Mutations in a nanobody directed against a gammaproteobacterial antibiotic biosynthesis monooxygenase

Target monooxygenase: MIYVTAELQIKPEVDLIQAKQQIQTFCSDMESEVGCVQATATYDVEDERRVILWERYQDQAAIEAHFAMPHTQAFIALGLTELVKATNSRF

Starting nanobody: EVQLVESGGGLVEAGGSLRLSCVASGLTSSTKLMAWFRQVPGQEREFVSHIYWSDGSTYYADSVKGRFTISRDNAKNAMYLQMNELKPDDTAVYYCAALRLDFGDDGEINVEMFWGQGTQVTVSS

Predicted complex (target, then binder):
Amino acid sequence: MIYVTAELQIKPEVDLIQAKQQIQTFCSDMESEVGCVQATATYDVEDERRVILWERYQDQAAIEAHFAMPHTQAFIALGLTELVKATNSRF
Amino acid sequence: EVQLVESGGGLVEAGGSLRLSCVASGLTSSTKLMAWFRQVPGQEREFVSHIYWSDGSTYYADSVKGRFTISRDNAKNAMYLQMNELKPDDTAVYYCAALRLDFGDDGEINVEMFWGQGTQVTVSS
Repeated sequence: MIYVTAELQIKPEVDLIQAKQQIQTFCSDMESEVGCVQATATYDVEDERRVILWERYQDQAAIEAHFAMPHTQAFIALGLTELVKATNSRF
Repeated sequence: EVQLVESGGGLVEAGGSLRLSCVASGLTSSTKLMAWFRQVPGQEREFVSHIYWSDGSTYYADSVKGRFTISRDNAKNAMYLQMNELKPDDTAVYYCAALRLDFGDDGEINVEMFWGQGTQVTVSS
């Protein structure tokens, strides 16, 4: 089991409610992937434009498959967020 | 850095064919796939097709499956989209994209998507 945290920044010109809806849809699509066990979006208590995605994958191959999914590429293409940092870890 | 240049767009009658090209520079072993997207003004970019760098396996959006074929030429660092049986609904700016994915020793996941400038495809009825 590999744990991933992805920090996203919602761009200032993007409508916040729309961005949260798209991020929620993306997390739901992620959990439909065979190797993705969890995708949960949380928002910084002092700045809701700073997002942490809490993700769990079966293995590294599942992470690679996630980035190859059309829904992942489509989310990136929306251009709503910038990826600040993504880190994997395990016990 | 990665640079992508599309070509081959143009005006074609419905039922016709076009072949798009994307020439890449700066690709590395961390390049996992290349893709085609398209965009109609006022709409979001729509996924069309991608090809995996490692094994050449392909994937297509349902709207183009059976009509479009993605391919690559590793020696030329080029990707192609053969578009057959074109419909007015295929009218869009077509973008080449590349996805870099790398796993750092420090546990960092490095992901970046690079885009070309686009080439216009117009299908008249």

The site spans a helical stretch of the target, from Q60 to L78, and neighbouring strands bearing V4, A86 and N88. The nanobody's CDR3 covers target Q60, I63, E64 and F67 and reaches the strands, where it makes backbone hydrogen bonds to A86 and N88. CDR1, CDR2 and the framework meet target A68, P70, Q73, A74, A77 and L78. Numbering is sequential along each chain and follows no antibody scheme.

All structures and outcomes here come from computation, and none is measured. Every mutation is in the nanobody, and each variant is compared with its parent, the best design up to that point.

(1) The main finding for K32Y/D55K is that it greatly weakens the predicted interaction with the target. Neither K32 in CDR1 nor D55 in CDR2 makes a steady contact in the parent, and the variant cannot be placed reliably, so contacts offer no explanation. The pair adds an aromatic ring and reverses a charge, and this comparison cannot separate the two. The starting design remains the parent.

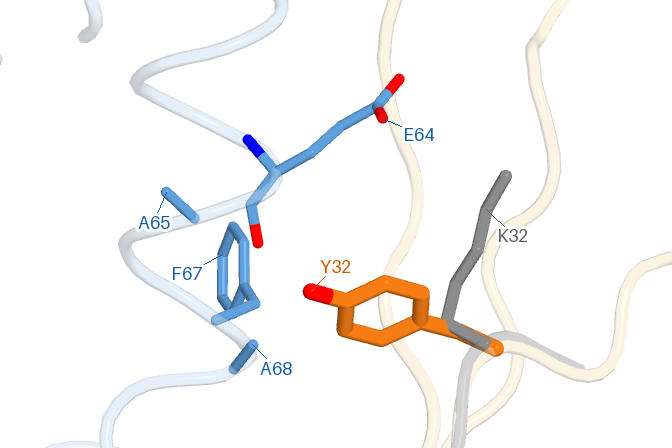
K32Y overlaid on the parent's pose near target E64, A65, F67 and A68, with the old side chain gray, the new one orange and target residues blue. Only one of the repeated predictions is pictured each time, with dashes for its possible hydrogen bonds; the discussion ignores those that don't recur across predictions.

(2) L33I/L99I, set against the parent, is at a large disadvantage in predicted binding. Position 33 trades target Q73 for F67 while keeping A68, and position 99 moves from F67 to Q73. Nanobody F47 and H50 gain contacts, but F37, M113 and W115 lose target A74, Q73 and A77, respectively. Isoleucine branches closer to the backbone than leucine, and the change in shape may unsettle the fit along the helix. Both mutations are dropped.

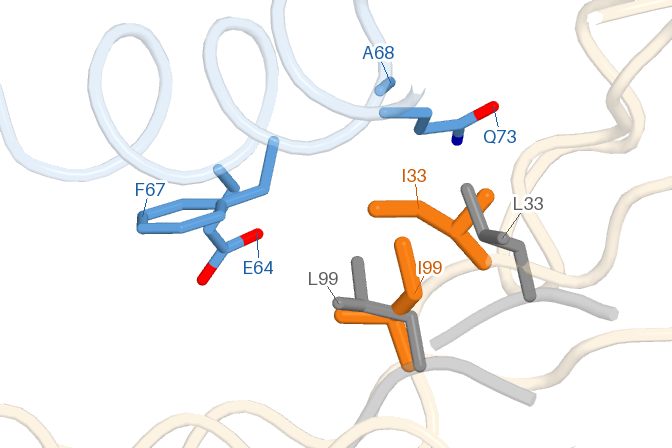
L33I/L99I with target E64, F67, A68 and Q73.

(3) With K32Y/S54K, binding is expected to be much improved. Whereas K32 has no steady partner, Y32 lies against target E64, F67 and A68 and hydrogen-bonds to the E64 backbone. Tyrosine suits such a patch, offering a ring for nonpolar surface and a hydroxyl for exposed backbone. Position 54 makes no steady contact as serine or lysine. Nanobody H50 gains target A68, while F37 loses A77 and L99 loses F67.

Y32 is the likelier source of the gain, although it is not tested alone. Its presence in variant 1 suggests that D55K is the liability there. This variant becomes the parent.

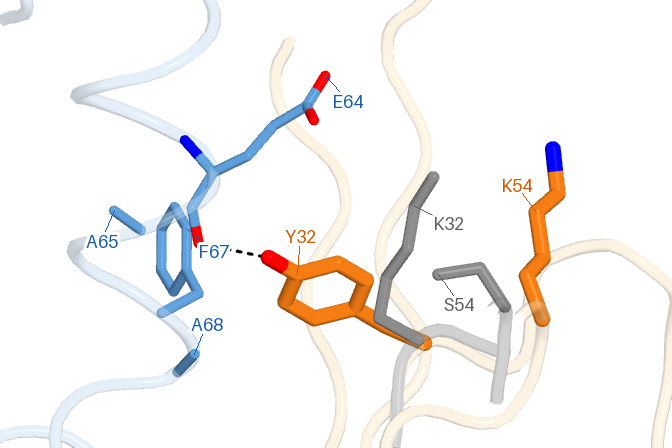
K32Y/S54K with target E64, A65, F67 and A68.

(4) Carrying L33R/E108D, the nanobody is predicted to bind far less readily. In the parent, L33 rests on target A68 and Q73, and E108 only grazes target K85, A86 and T87. The variant has no dependable pose. A long, charged arginine may be hard to accommodate where leucine fits against the helix, though the shorter acid at 108 could also contribute. The parent is kept.

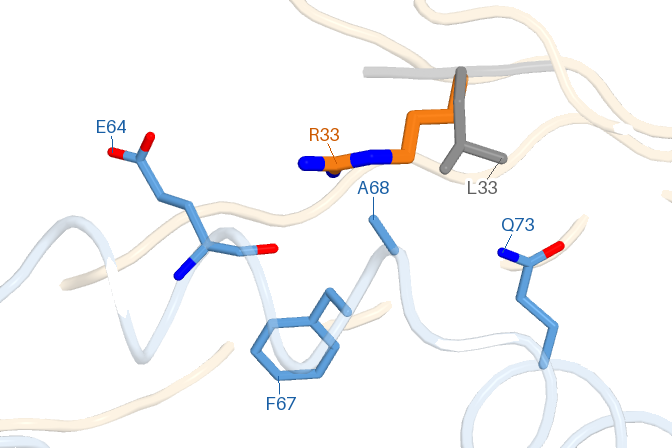
L33R overlaid on the parent's pose, with target E64, F67, A68 and Q73.

(5) The effect of Y52S/L101W is a sharp weakening of the modelled interaction. The parent's Y52 contacts target A68 and its L101 contacts E64 and F67, but the variant's placement is uncertain. Serine removes a ring from one spot while tryptophan adds a large one to another, so lost packing and crowding are both plausible. Neither mutation is retained.

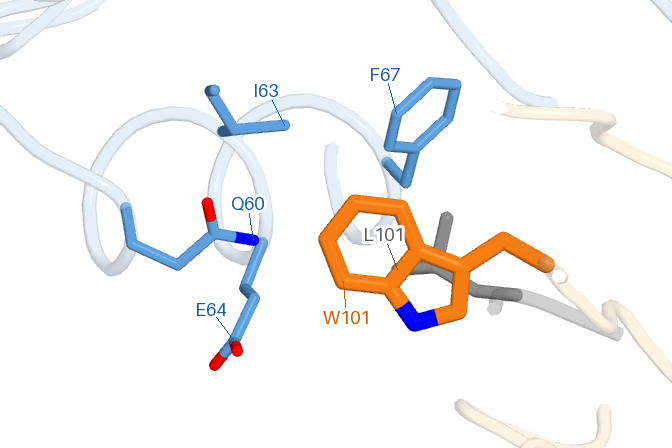
L101W with target Q60, I63, E64 and F67.

(6) Between L33M/G107S and the parent, predicted binding strongly favors the parent, which is kept. There, L33 touches target A68 and Q73, and the G107 backbone hydrogen-bonds to that of target N88. No trustworthy complex emerges for the variant. Methionine is nonpolar but longer and more flexible than leucine, and serine allows fewer backbone conformations than glycine. Either could disturb the fit.

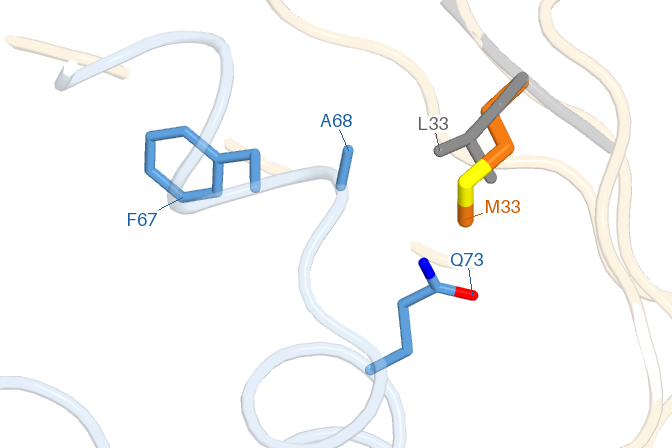
L33M overlaid on the parent's pose, with target F67, A68 and Q73.

(7) Introducing Y52R/G104F is expected to improve binding. Y52 packs against target A68, whereas R52 only brushes it, and position 104 has no steady contact before or after. Nanobody F37 regains target A77, while L33 loses A68 and I109 loses F67. These contacts do not explain the gain, and neither mutation can be credited alone. They do suggest that a ring at 52 is dispensable. Both mutations are carried into the new parent.

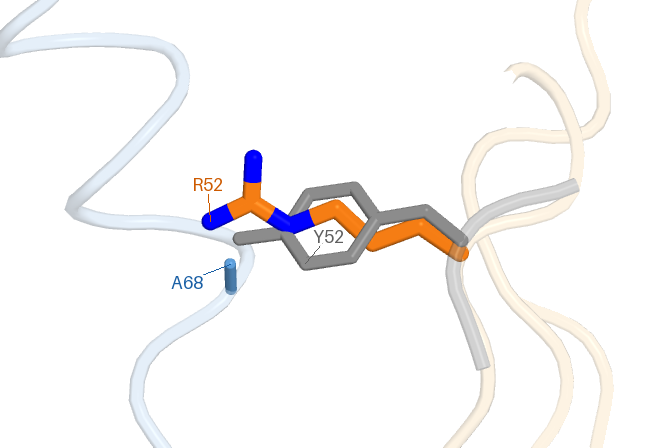
Y52R with target A68.

(8) With Y32S/G107N in place, the nanobody binds much less readily in the model. S32 keeps none of the tyrosine's contacts with target E64, F67 and A68, whereas N107 preserves the backbone hydrogen bond to target N88. Nanobody L33 and L101 pick up target A68 and E64, but H50 loses A68 and I109 loses A86. The simplest inference is that serine is too short to cover the patch beneath Y32. The parent stands.

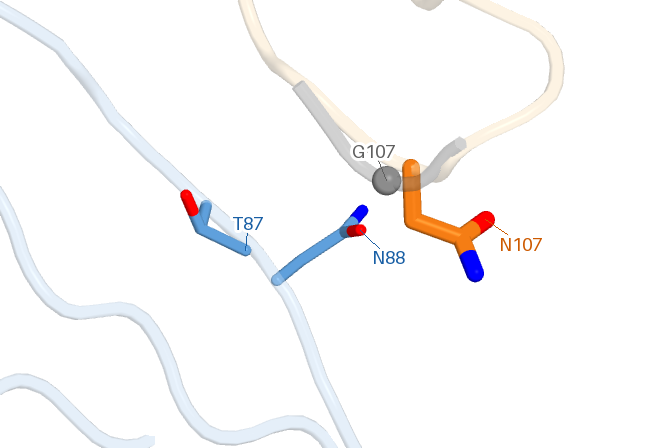
G107N with target T87 and N88.

(9) The result for Y32F/V111L is a weaker predicted interaction. F32 still lies on target E64, F67 and A68 but, lacking a hydroxyl, loses the hydrogen bond to the E64 backbone. L111 keeps target F67 and exchanges the valine's contact with L83 for one with I76. The decline is smaller than in variant 8, consistent with the ring supplying part of the benefit at 32, although the accompanying mutations differ. The pair is not adopted.

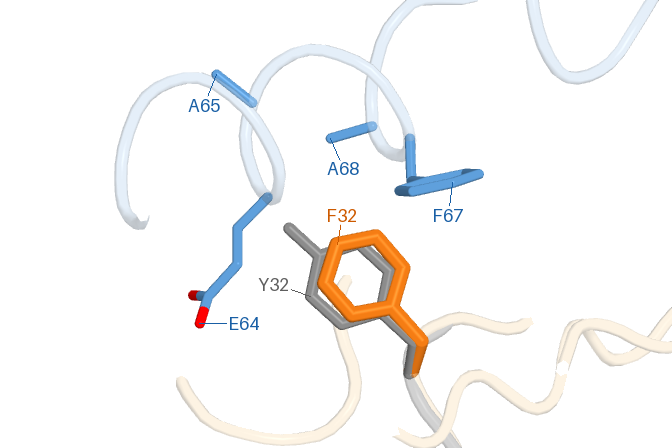
Y32F with target E64, A65, F67 and A68.

(10) L33A/Y59N, compared with the parent, falls far behind in predicted binding. L33 packs against target Q73, which A33 scarcely reaches, and nanobody H50 adds a packing contact there. N59 still meets target P70, but a small amide offers proline less nonpolar surface than a tyrosine ring does. Both mutations probably thin the packing, and both are discarded.

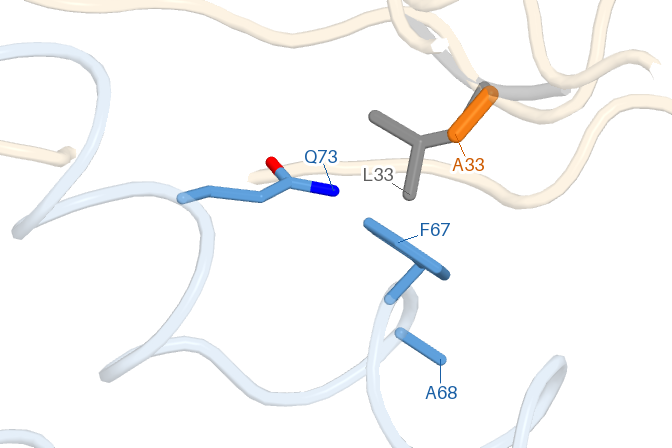
L33A with target F67, A68 and Q73.

(11) If Y59F/L101E is introduced, binding is expected to be severely compromised. The parent's Y59 sits on target P70 and its L101 on target F67, while the variant has no reliable pose. Phenylalanine retains the ring at 59. Glutamate at 101 is the more suspect change, since it would put a charge beside nonpolar F67 and near the target's acidic E64. The parent is unchanged.

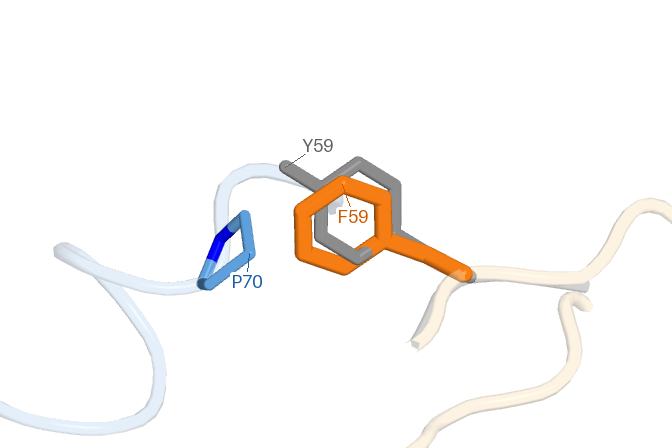
Y59F overlaid on the parent's pose, with target P70.

(12) Bearing F103Q/I109K, the nanobody is predicted to engage the target far less readily. In the parent, F103 covers target Q60, I63 and E64, while I109 contacts V4, A86 and N88 and pairs with the A86 backbone. The model cannot settle on a pose for the variant. Polar side chains replace hydrophobic ones against both helix and strands, which plausibly deprives CDR3 of two anchors. Neither is kept.

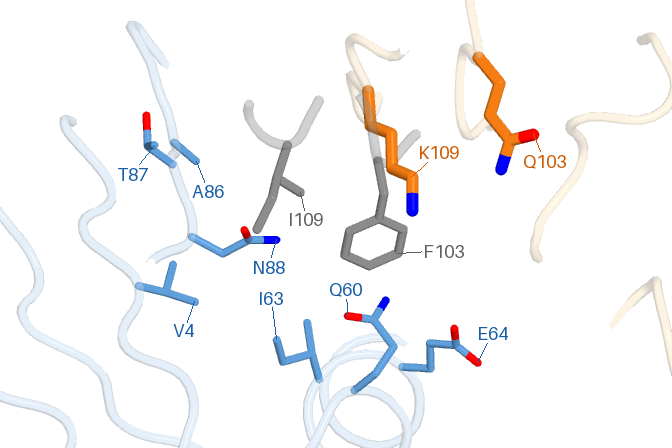
F103Q/I109K overlaid on the parent's pose, with target V4, Q60, I63, E64, A86, T87 and N88.

(13) The consequence of Y32N/Y59T is a much weaker computed interaction. N32 keeps the hydrogen bond to the target E64 backbone but loses the packing on E64, F67 and A68. T59 still touches target P70. Nanobody H50 shifts its hydrogen bond from target Q73 to the A68 backbone, L33 and F47 gain contacts, and F37 and E44 lose A74 and L78. Together with variant 9, this suggests that position 32 benefits from having both ring and hydrogen bond, though T59 may share the cost. The parent is retained.

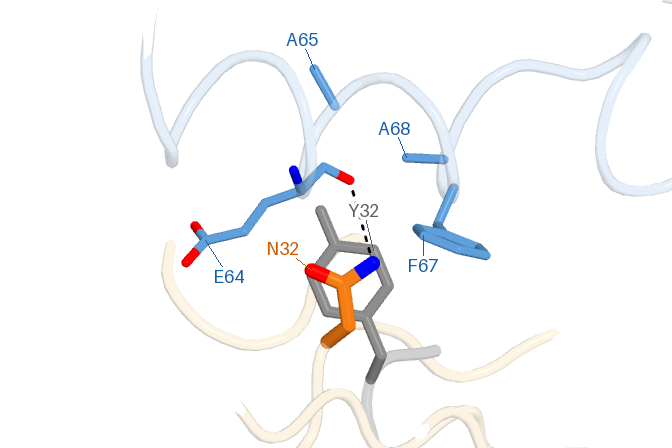
Y32N with target E64, A65, F67 and A68.

(14) For L33F/F103H versus the parent, the predicted advantage lies heavily with the parent. Its L33 contacts target Q73 and its F103 contacts Q60, I63 and E64, but the variant's position is unresolved. Phenylalanine may be too bulky at 33, and histidine's smaller, polar ring may cover target I63 poorly. Both mutations are set aside.

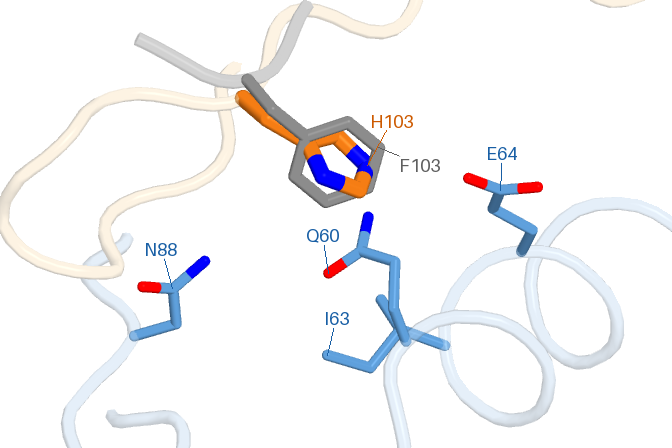
F103H overlaid on the parent's pose, with target Q60, I63, E64 and N88.

(15) With L33H/F103Y, binding would be expected to suffer greatly. The same parental contacts are at stake, with target Q73 and with Q60, I63 and E64, and again no credible pose results. Tyrosine adds only a hydroxyl at 103, which might be costly if buried without a partner. However, every variant so far that replaces L33 fares much worse, so H33 could account for the result. The parent is kept.

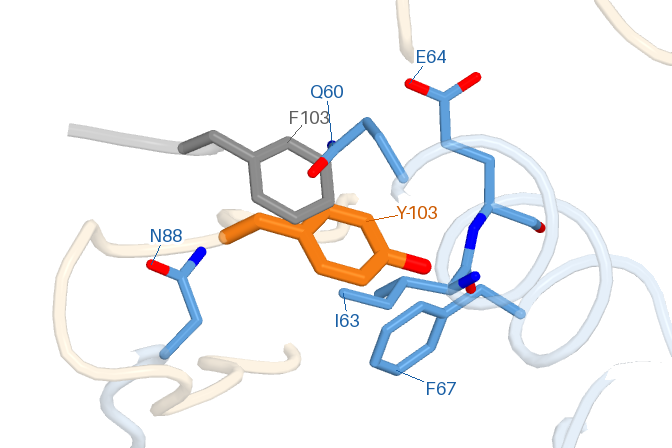
F103Y overlaid on the parent's pose, with target Q60, I63, E64, F67 and N88.

(16) Given Y32I/L33D, the nanobody is modelled as binding much less readily. I32 retains only target F67, losing A68 and both the packing and the hydrogen bond at E64. D33 touches target A68 and hydrogen-bonds to Q73 in place of leucine's packing. Nanobody H50 switches its own bond from Q73 to the A68 backbone, and L101 gains E64. The new polar contact thus appears to replace an existing one, and is unlikely to offset the loss of the tyrosine. Neither mutation is carried forward.

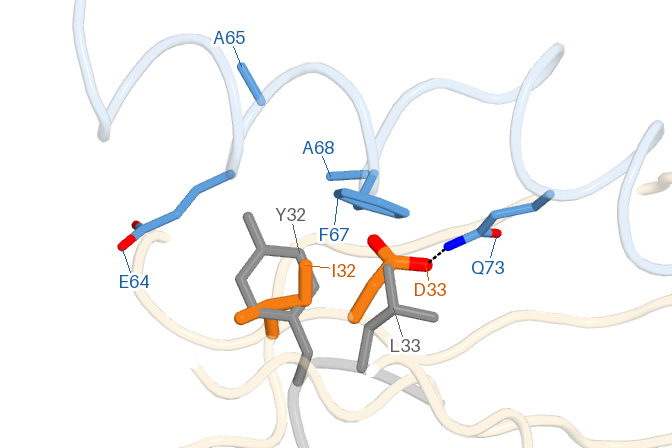
Y32I/L33D with target E64, A65, F67, A68 and Q73.

(17) What F103L/V111R does is greatly weaken the predicted interaction. In the parent, F103 spans target Q60, I63 and E64, and V111 sits against F67 and L83. The variant cannot be positioned with confidence. Leucine stays hydrophobic but lacks the broad ring, while arginine would bring a long, charged side chain against two nonpolar target residues. The parent stays.

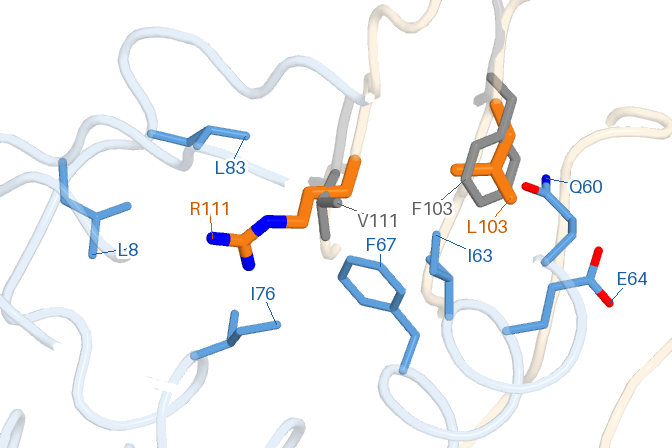
F103L/V111R with target L8, Q60, I63, E64, F67, I76 and L83.

(18) A35Y/I109R, weighed against the parent, is far poorer in predicted binding. The parent's A35 only skims target Q73, while I109 lies on V4, A86 and N88 and hydrogen-bonds to the A86 backbone. No reliable pose is obtained. Tyrosine may not fit the space that alanine occupies, and arginine, like lysine in variant 12, seems ill suited to the nonpolar V4 and A86. Both are rejected.

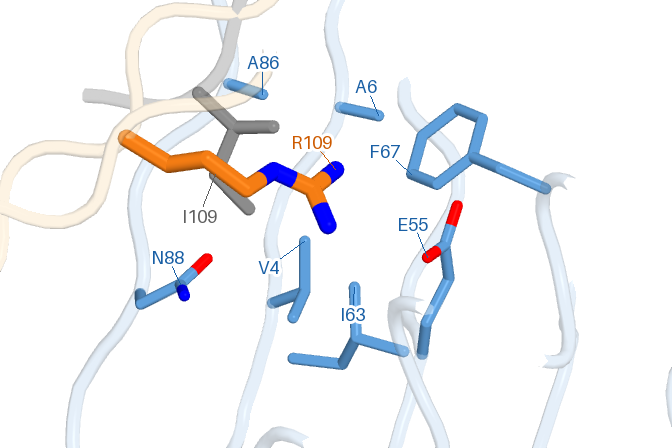
I109R with target V4, A6, E55, I63, F67, A86 and N88.

The best design overall is variant 7, which carries K32Y/Y52R/S54K/G104F. Its interface is modelled with confidence, and it is predicted to bind far better than the starting nanobody.

Final nanobody: EVQLVESGGGLVEAGGSLRLSCVASGLTSSTYLMAWFRQVPGQEREFVSHIRWKDGSTYYADSVKGRFTISRDNAKNAMYLQMNELKPDDTAVYYCAALRLDFFDDGEINVEMFWGQGTQVTVSS

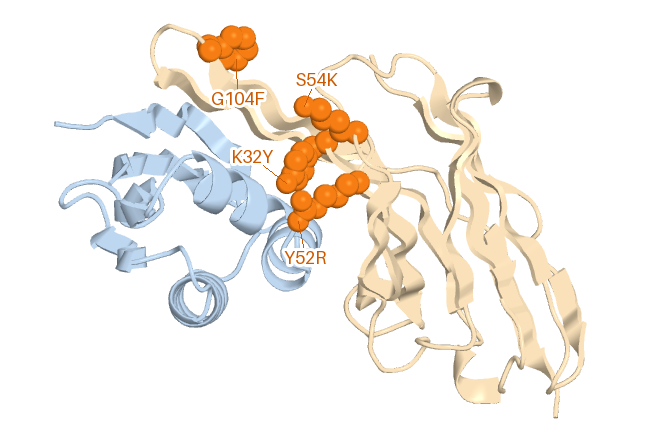
The final complex, with the target pale blue, the nanobody pale orange and side chains that differ from the start shown as orange spheres.

For this target, the predictions favor broad, mostly nonpolar coverage of the helices, joined to backbone pairing with a strand. Because mutations always come in pairs, preferences at single positions are inferences. The best supported is tyrosine at nanobody position 32, which both covers target E64, F67 and A68 and bonds to the E64 backbone. Leucine is favored at 33, beside target Q73, where variants with smaller, larger, differently shaped or charged residues all fare much worse. Nanobody H50 supplies a hydrogen bond to Q73, and Y59 and F47 present rings to target P70.

In CDR3, the predictions favor phenylalanine at 103 against target Q60, I63 and E64, and compact aliphatic residues at 101, 109 and 111 against F67, V4, A86 and L83. The backbones of G107 and I109 pair with target N88 and A86. Nanobody F37, E44, M113 and W115 complete the interface along target Q73 to L78, but are not varied.

The predictions argue against charge at 101, 109 or 111, extra bulk at 35 or 101, replacement of Y32, L33, Y59 or F103, and probably lysine at 55. Positions 52, 54 and 104, which make little or no contact in the final model, accommodate arginine, lysine and phenylalanine, respectively.